Biochemist: Which surface of the maintenance system killer protein does this nanobody cover?

The target: MQRTAYHINEVLKLLDKAKDDGATVNMKAWTQDGQTIDYTGWLVRGGSWRGGFHRLVNPANGEVRTVPDIFIFNFLGKPVYL

The starting nanobody: QVQLQESGGGLVQAGGSLRLSCKASGITLSTYVTTWYRQAPGKERELVALILRSGKIRTVDSVKGRFTISRDNVQNTVYLEMNNLKPEDTAVYYCNALNIYTDEDYWGQGTQVTVSS

In silico complex, binder last:
């Protein structure tokens, strides 16, 4: 059976691996205003106060965004469930 | 001074319903992401549902179709409507208000929900 979704805990492990490997991510997340941002091609800089977010860096322009983990809704083209 | 006050908890039989309220003072909830968490004895606190500043919602799969989060901006209150309650829903339910741009993170003291078998 093909994978249909990721649990958030799987996503977080893969984000930590991407940070360690210097790899880019393939994911989408909401802003707190409900807009969608596609972070595909961004690097993981680090996380997390109190265990709830990651910082992502756009390598094209150096933009940094703080992404709460629970706002991530798509990873590797599949839905993220909590 | 900011205060989040949860209410509406109690004892209910399995299959029953409750509506939790999180009323805020000192802040306007529509400018925050409001989240319901729960914590059962001996377990880690877990997410239940959230409502973004825009009104967009997200609910964990284990309660999807049974629990509904909503916000009343006039009453400055966020609700959690809980239906078809099960014993595994027994926990203290906490309200959280978050604004990541201003680094604000407020919590209520919680309300107990107990679902008997």
């Amino acid at each position: 059976m093909q994978r249909t979704a990721y649990h958030i805990n799987e996503v977080l492990k893969l984000l930590d691996k991407a940070k360690d490997d210097g790899a880019t991510v393939n994911m989408k997340a909401w802003t707190q205003d409900g807009q969608t941002i596609d972070y595909t091609g961004w690097l993981v800089r680090g996380g997390s106060w109190r265990g709830g977010f990651h910082r992502l860096v756009n390598p094209a322009n150096g933009e940094v965004r703080t992404v709460p983990d629970i706002f991530i809704f798509n990873f590797l083209g599949k839905p993220v469930y909590l | 001074q900011v205060q989040l006050q949860e209410s509406g908890g109690g004892l209910v039989q399995a299959g029953g319903s409750l509506r939790l309220s999180c009323k805020a003072s000192g802040i306007t909830l529509s400018t925050y992401v409001t989240t319901w968490y729960r914590q059962a004895p001996g377990k880690e606190r877990e997410l239940v549902a959230l409502i973004l500043r825009s009104g967009k919602i997200r609910t964990v799969d284990s309660v999807k179709g049974r629990f509904t989060i909503s916000r009343d901006n006039v009453q400055n209150t966020v609700y959690l409507e809980m239906n078809n309650l099960k014993p595994e829903d027994t926990a203290v339910y906490y309200c959280n208000a978050l604004n990541i741009y201003t680094d604000e993170d407020y919590w209520g003291q919680g309300t107990q929900v107990t679902v008997s078998s």

Structural biologist: It covers strands and loops around the target's W30, Q32, D33, I70, F71 and L82, a mix of greasy and polar groups. Numbering runs sequentially along each chain, without an antibody scheme. Swaps are always in the nanobody, and the residues they contact are the target's. The structures and binding effects may be plausible, but all are computed, not measured.

Biochemist: What do L52A and R53K do in CDR2?

Structural biologist: Computed binding goes down. L52 lies against W30, Q32 and F71, while R53 forms a salt bridge with D33. Alanine may leave a gap, but the variant cannot be placed reliably.

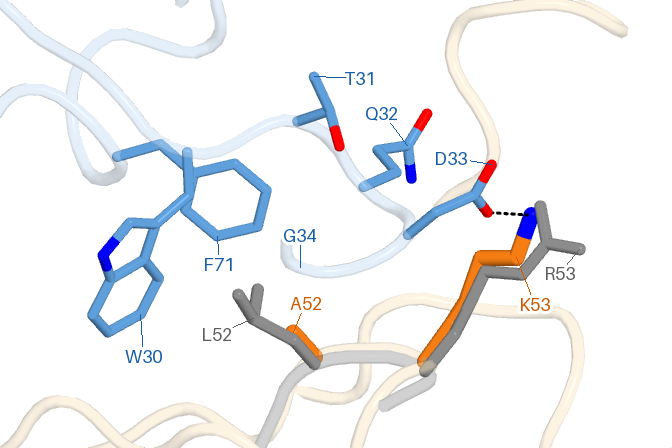
L52A and R53K near target W30, Q32, D33 and F71, with old side chains gray, new ones orange and target residues blue. Here and below, any dashes link polar atoms that lie close in one sampled model; only those that persist from model to model count as bonds in the text.

Biochemist: And Y101F with D103T, in CDR3?

Structural biologist: The calculation disfavors them. Y101, which rests on Q32, loses its hydroxyl, and D103 has no steady partner to lose. The new pose is uncertain, leaving the cause open.

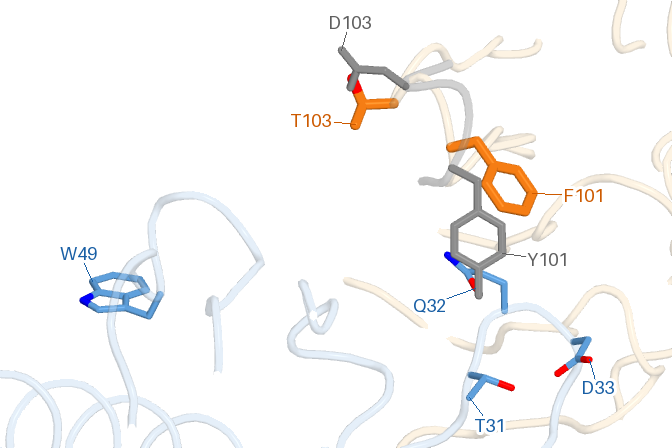
Y101F and D103T with target T31, Q32, D33 and W49.

Biochemist: V33I in CDR1, plus Y101T?

Structural biologist: A predicted loss. V33, against Q32 and F71, grows while the ring beside Q32 disappears. Without a dependable pose, neither can be blamed.

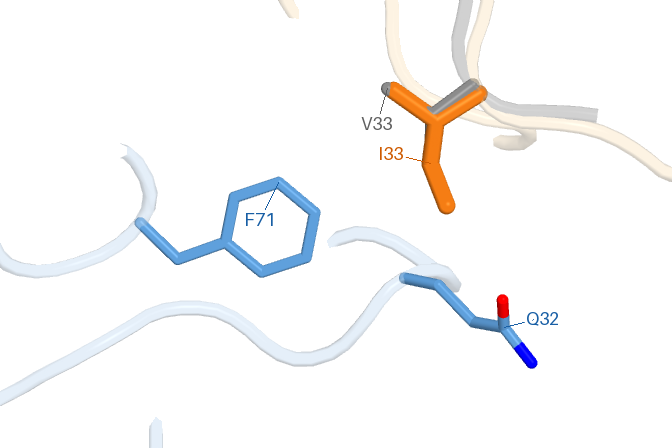
V33I beside target Q32 and F71.

Biochemist: What about R53N, S54K and K56W?

Structural biologist: The modelled interaction gets weaker. The original side chains provide the D33 salt bridge and hydrogen bonds to the backbone of D33 and G34. Replacing all three may disrupt these, though the new contacts are unresolved.

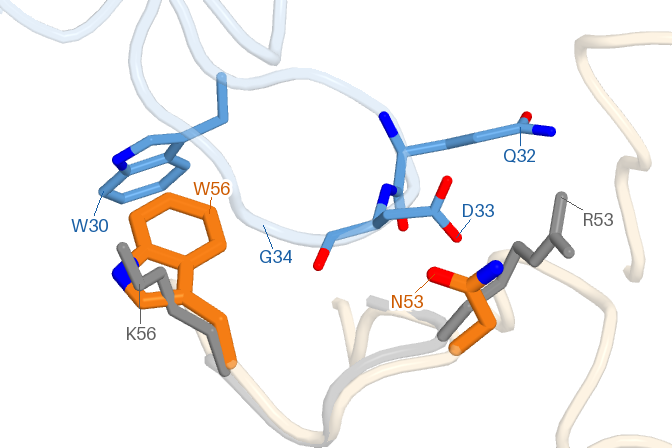
R53N and K56W, laid onto the earlier pose, near target W30, Q32, D33 and G34.

Biochemist: L98I, Y101W and D105L in CDR3?

Structural biologist: That design is predicted to bind worse. L98 only grazes Q32, Y101 leans on it, and D105 pairs with the target's R50. Leucine cannot keep that salt bridge, but the model settles on no clear arrangement.

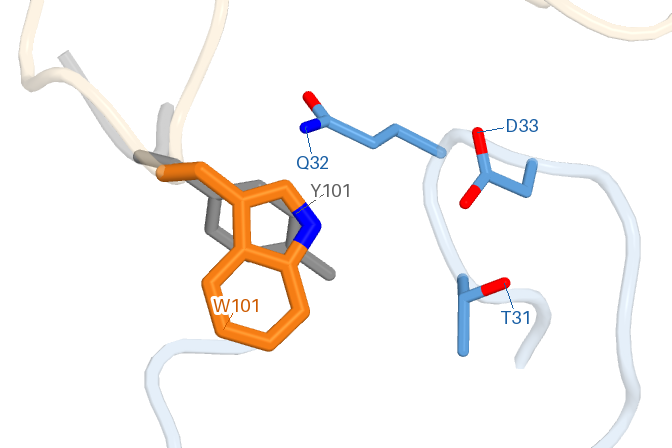
Y101W near target T31, Q32 and D33.

Biochemist: Suppose V33I comes with S54Y?

Structural biologist: Computed binding falls. Both add bulk, one by Q32 and F71, the other where serine bonds to the D33 backbone. Crowding is only a guess, given the uncertain placement.

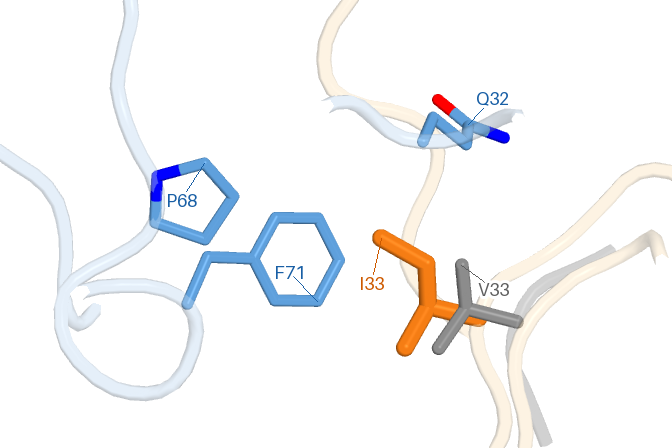
V33I with target Q32, P68 and F71.

Biochemist: L52F with N99L?

Structural biologist: The pair is disfavored by the calculation. Phenylalanine enlarges the side chain facing W30 and F71, while leucine cannot make N99's hydrogen bond to Q32. No trustworthy structure separates their effects.

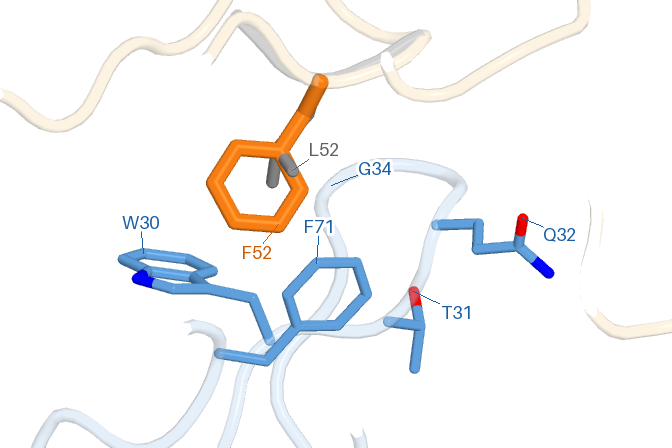
L52F among target W30, Q32 and F71.

Biochemist: R58L in CDR2, with D103M?

Structural biologist: The prediction is a loss. R58 lies along W30, F73 and L82 and hydrogen-bonds to the backbone of I70, I72 and V80. Leucine lacks that reach and polar tip, though where this variant sits is unclear.

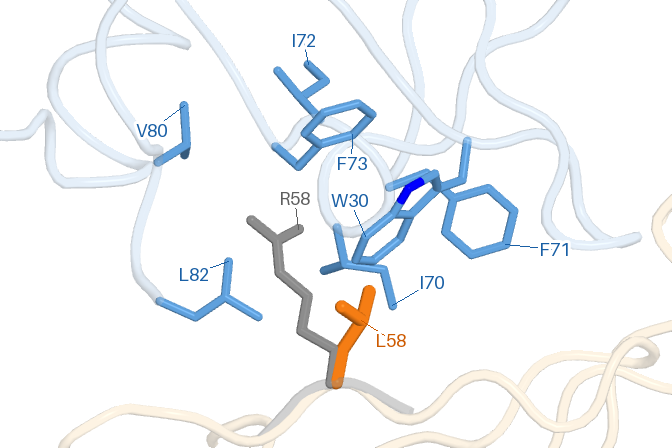
R58L, laid onto the earlier pose, near target W30, I70, I72 and V80.

Biochemist: I57V, R58Y and Y101F?

Structural biologist: The modelled interaction weakens, with no reliable pose. I57 merely brushes W30, so the changes to R58's network and beside Q32 are likelier suspects. The starting nanobody remains the template, the best design so far.

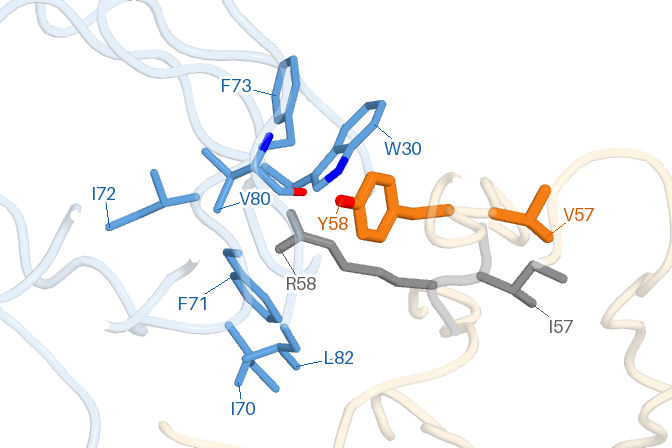
R58Y and I57V near target W30, I70, F73 and L82.

Biochemist: How do R53T and K56L fare?

Structural biologist: They bring a predicted gain and enter the template. T53 gives up the D33 salt bridge but keeps its backbone pairing with Q32 and adds a bond to that residue's backbone. L56 stays against W30 without the G34 bond, and the nanobody's S54 now nestles against D33. A short hydroxyl side chain may suit this loop, though neither swap is isolated.

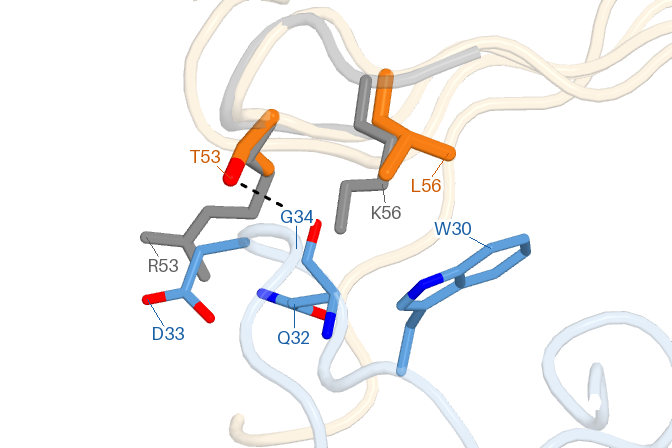
R53T and K56L beside target W30, Q32, D33 and G34.

Biochemist: From there, L52F, L56K and I100V?

Structural biologist: The modelled interaction gets stronger, so all three carry forward. F52 meets W30, Q32 and F71 as leucine did, perhaps fitting the aromatic rings more fully. The restored K56 lies on W30. V100 keeps its Q32 backbone bond and P68 contact but leaves the target's F53. The nanobody's L50 reaches F71, while N99 loses its Q32 bond. Evidently L52F's earlier result depended on its context.

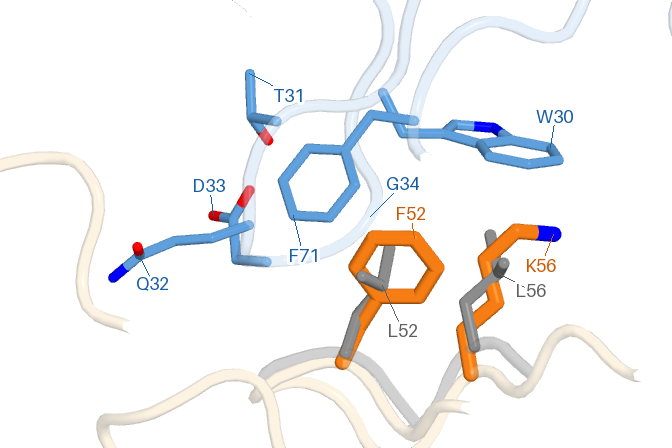
L52F and L56K near target W30, Q32, G34 and F71.

Biochemist: S54N and R58M?

Structural biologist: Computed binding is about level, and the template stays. N54 keeps serine's contacts with D33. M58 retains only W30, losing L82 and the backbone bonds, and L50 leaves F71. The contacts don't explain why this costs so little, but arginine's bonds appear dispensable here.

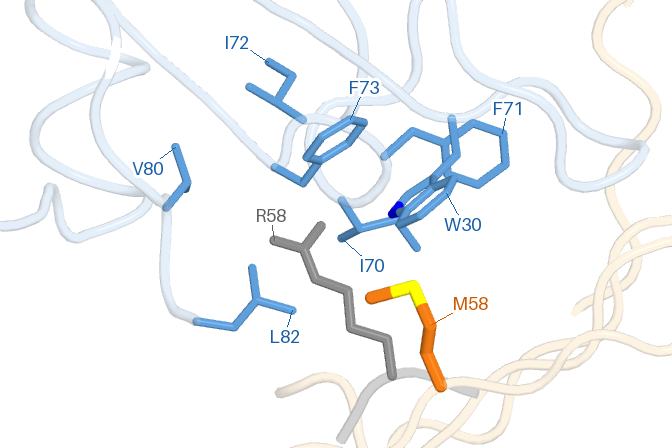
R58M near target W30, I70, I72, V80 and L82.

Biochemist: F52L, I57T and V100T?

Structural biologist: A large predicted loss, with no convincing pose. I57 has no steady contact. Removing the ring beside W30 and F71, or putting a hydroxyl against nonpolar P68, could be responsible.

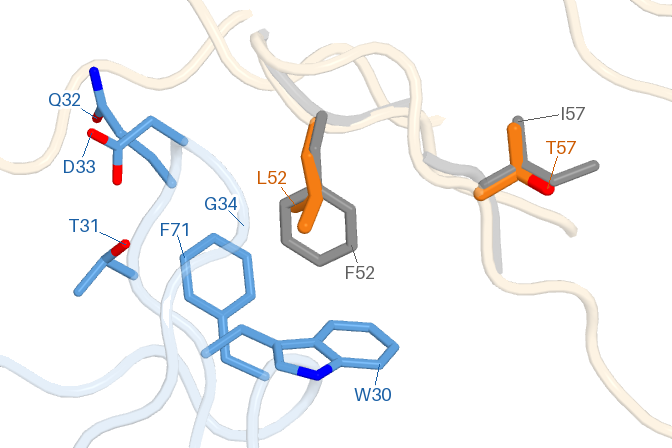
F52L and I57T near target W30, Q32 and F71.

Biochemist: T31S in CDR1, with S54K?

Structural biologist: This design is predicted to bind better and becomes the template. K54 trades a bond to the D33 backbone for a salt bridge with its acidic side chain. The nanobody's residue 31 skims Q32 either way, and D103 loses a salt bridge it had formed with R50. The new charge pair is the likelier contributor, although S54K also appeared in a disfavored design.

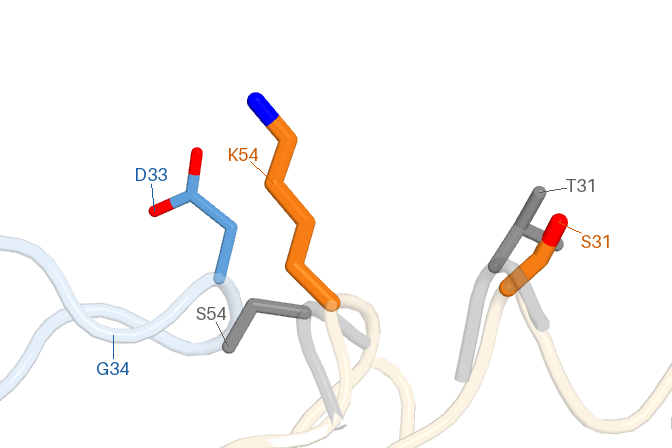
S54K and T31S with target D33 and G34.

Biochemist: T35A, L98M and Y101D?

Structural biologist: Computed binding goes up, and the template takes all three. A35 loses a faint touch on I70. M98 lies against F71, whereas leucine met P68. D101 hydrogen-bonds to Q32 instead of just resting there, and N99 regains its bond to Q32. These polar partners may satisfy the glutamine well enough to offset L47 leaving L82 and L50 leaving F71.

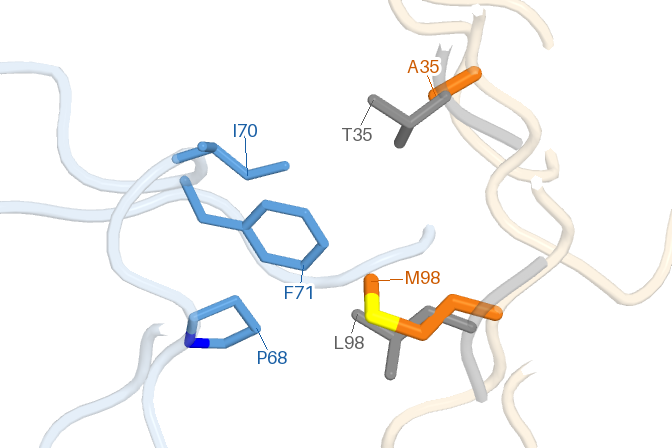
L98M and T35A near target P68, I70 and F71.

Biochemist: F52Y, K54Q and R58V?

Structural biologist: The calculation strongly disfavors them. Tyrosine adds a hydroxyl where F52 is surrounded by W30, T31, Q32, G34 and F71. Glutamine removes the charge facing D33, and valine is too short for R58's contacts. Any might matter, and the pose is indeterminate.

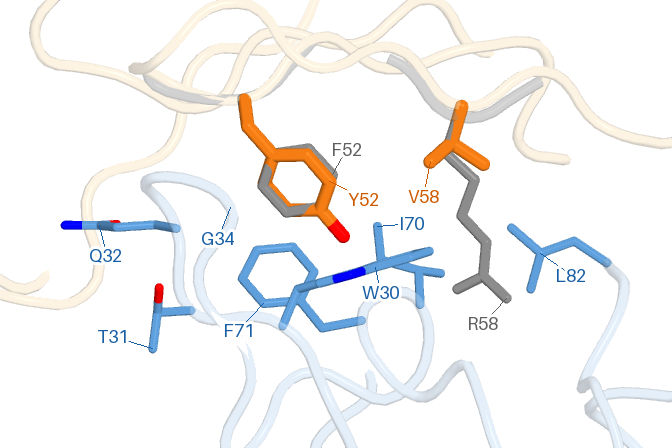
F52Y and R58V, laid onto the earlier pose, near target W30, Q32, F71 and L82.

Biochemist: T53P, R58Q and N99T?

Structural biologist: The modelled interaction gets much weaker. Proline lacks a backbone NH and may upset the pairing with Q32, while the other swaps shorten hydrogen-bonding side chains. No firm placement confirms this.

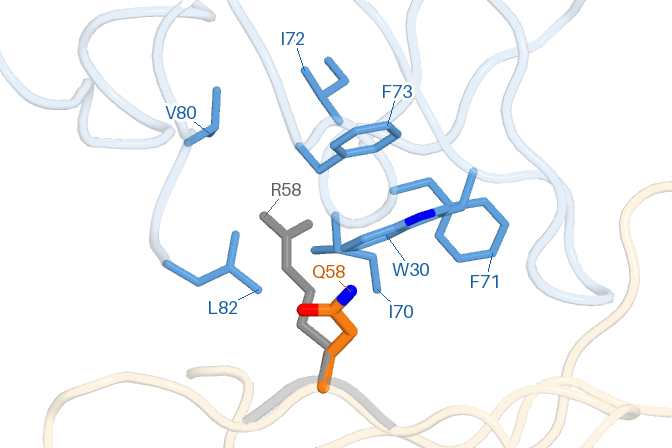
R58Q, laid onto the earlier pose, near target W30, I70, I72 and V80.

Biochemist: K54L, R58E and D101N?

Structural biologist: Computed binding drops sharply. L54 touches D33 without a salt bridge, E58 keeps only W30, and N101 hardly reaches Q32. The nanobody's D61 also lets go of Y81 and L82. New contacts from F52 to D33 and D103 to R50 apparently don't compensate. Unlike neutral methionine, glutamate may be repelled by the backbone oxygens near position 58.

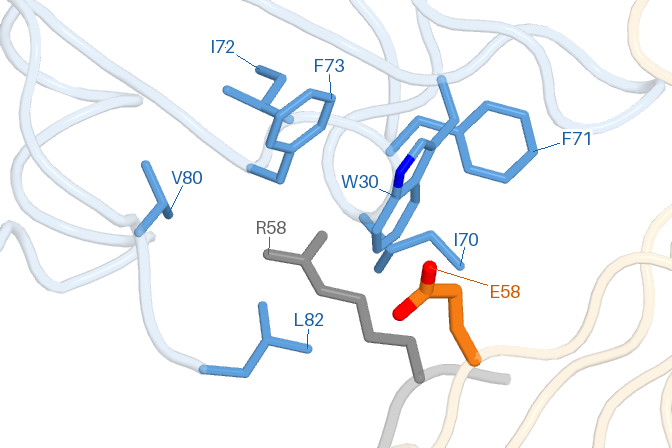
R58E near target W30, I70, I72, V80 and L82.

Biochemist: K56W and M98V?

Structural biologist: The design is predicted to bind far worse. W56 sits by G34 instead of W30, and V98 loses F71, only grazing Q32. Both aromatic contacts may depend on long, flexible side chains.

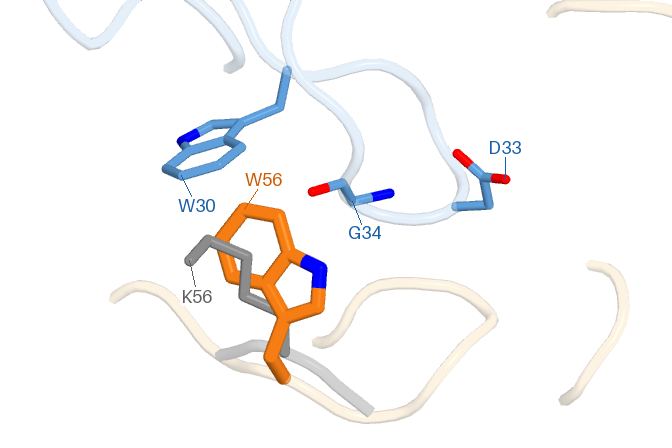
K56W near target W30, D33 and G34.

Biochemist: Which design is best overall?

Structural biologist: The template carrying T31S, T35A, L52F, R53T, S54K, L98M, I100V and Y101D. It is predicted to bind far better than the start, with moderate confidence in the interface.

Its sequence: QVQLQESGGGLVQAGGSLRLSCKASGITLSSYVTAWYRQAPGKERELVALIFTKGKIRTVDSVKGRFTISRDNVQNTVYLEMNNLKPEDTAVYYCNAMNVDTDEDYWGQGTQVTVSS

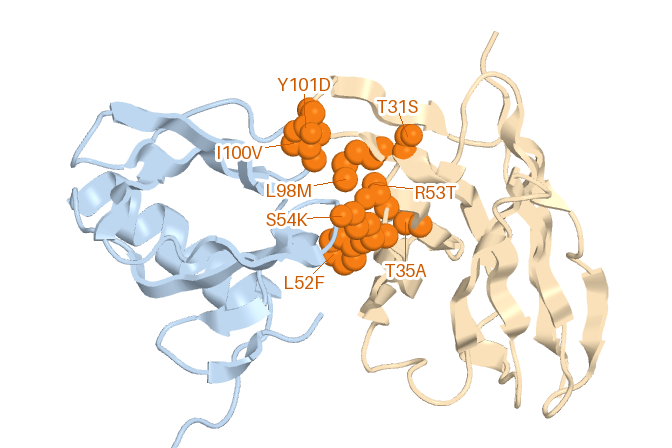
The final complex, target pale blue and nanobody pale orange, with side chains that differ from the start as orange spheres.

Biochemist: So what does this target want?

Structural biologist: The predictions favor nonpolar contact with its W30, P68, I70 and F71, supplied by the nanobody's F52, V33, L47, L50, M98, V100 and the stem of K56. They favor hydrogen bonds to the target's Q32 from T53, N99, D101 and the V100 backbone, and a positive charge at 54 facing D33. Nanobody R58, V60 and D61 cover the target's V80 to L82 stretch, although methionine at 58 is tolerated alongside S54N.

The calculations discourage designs with tryptophan at 56, proline at 53, a short or acidic residue at 58, or a smaller side chain at 52 or 98. Every swap comes with others, so these preferences are inferred from combinations.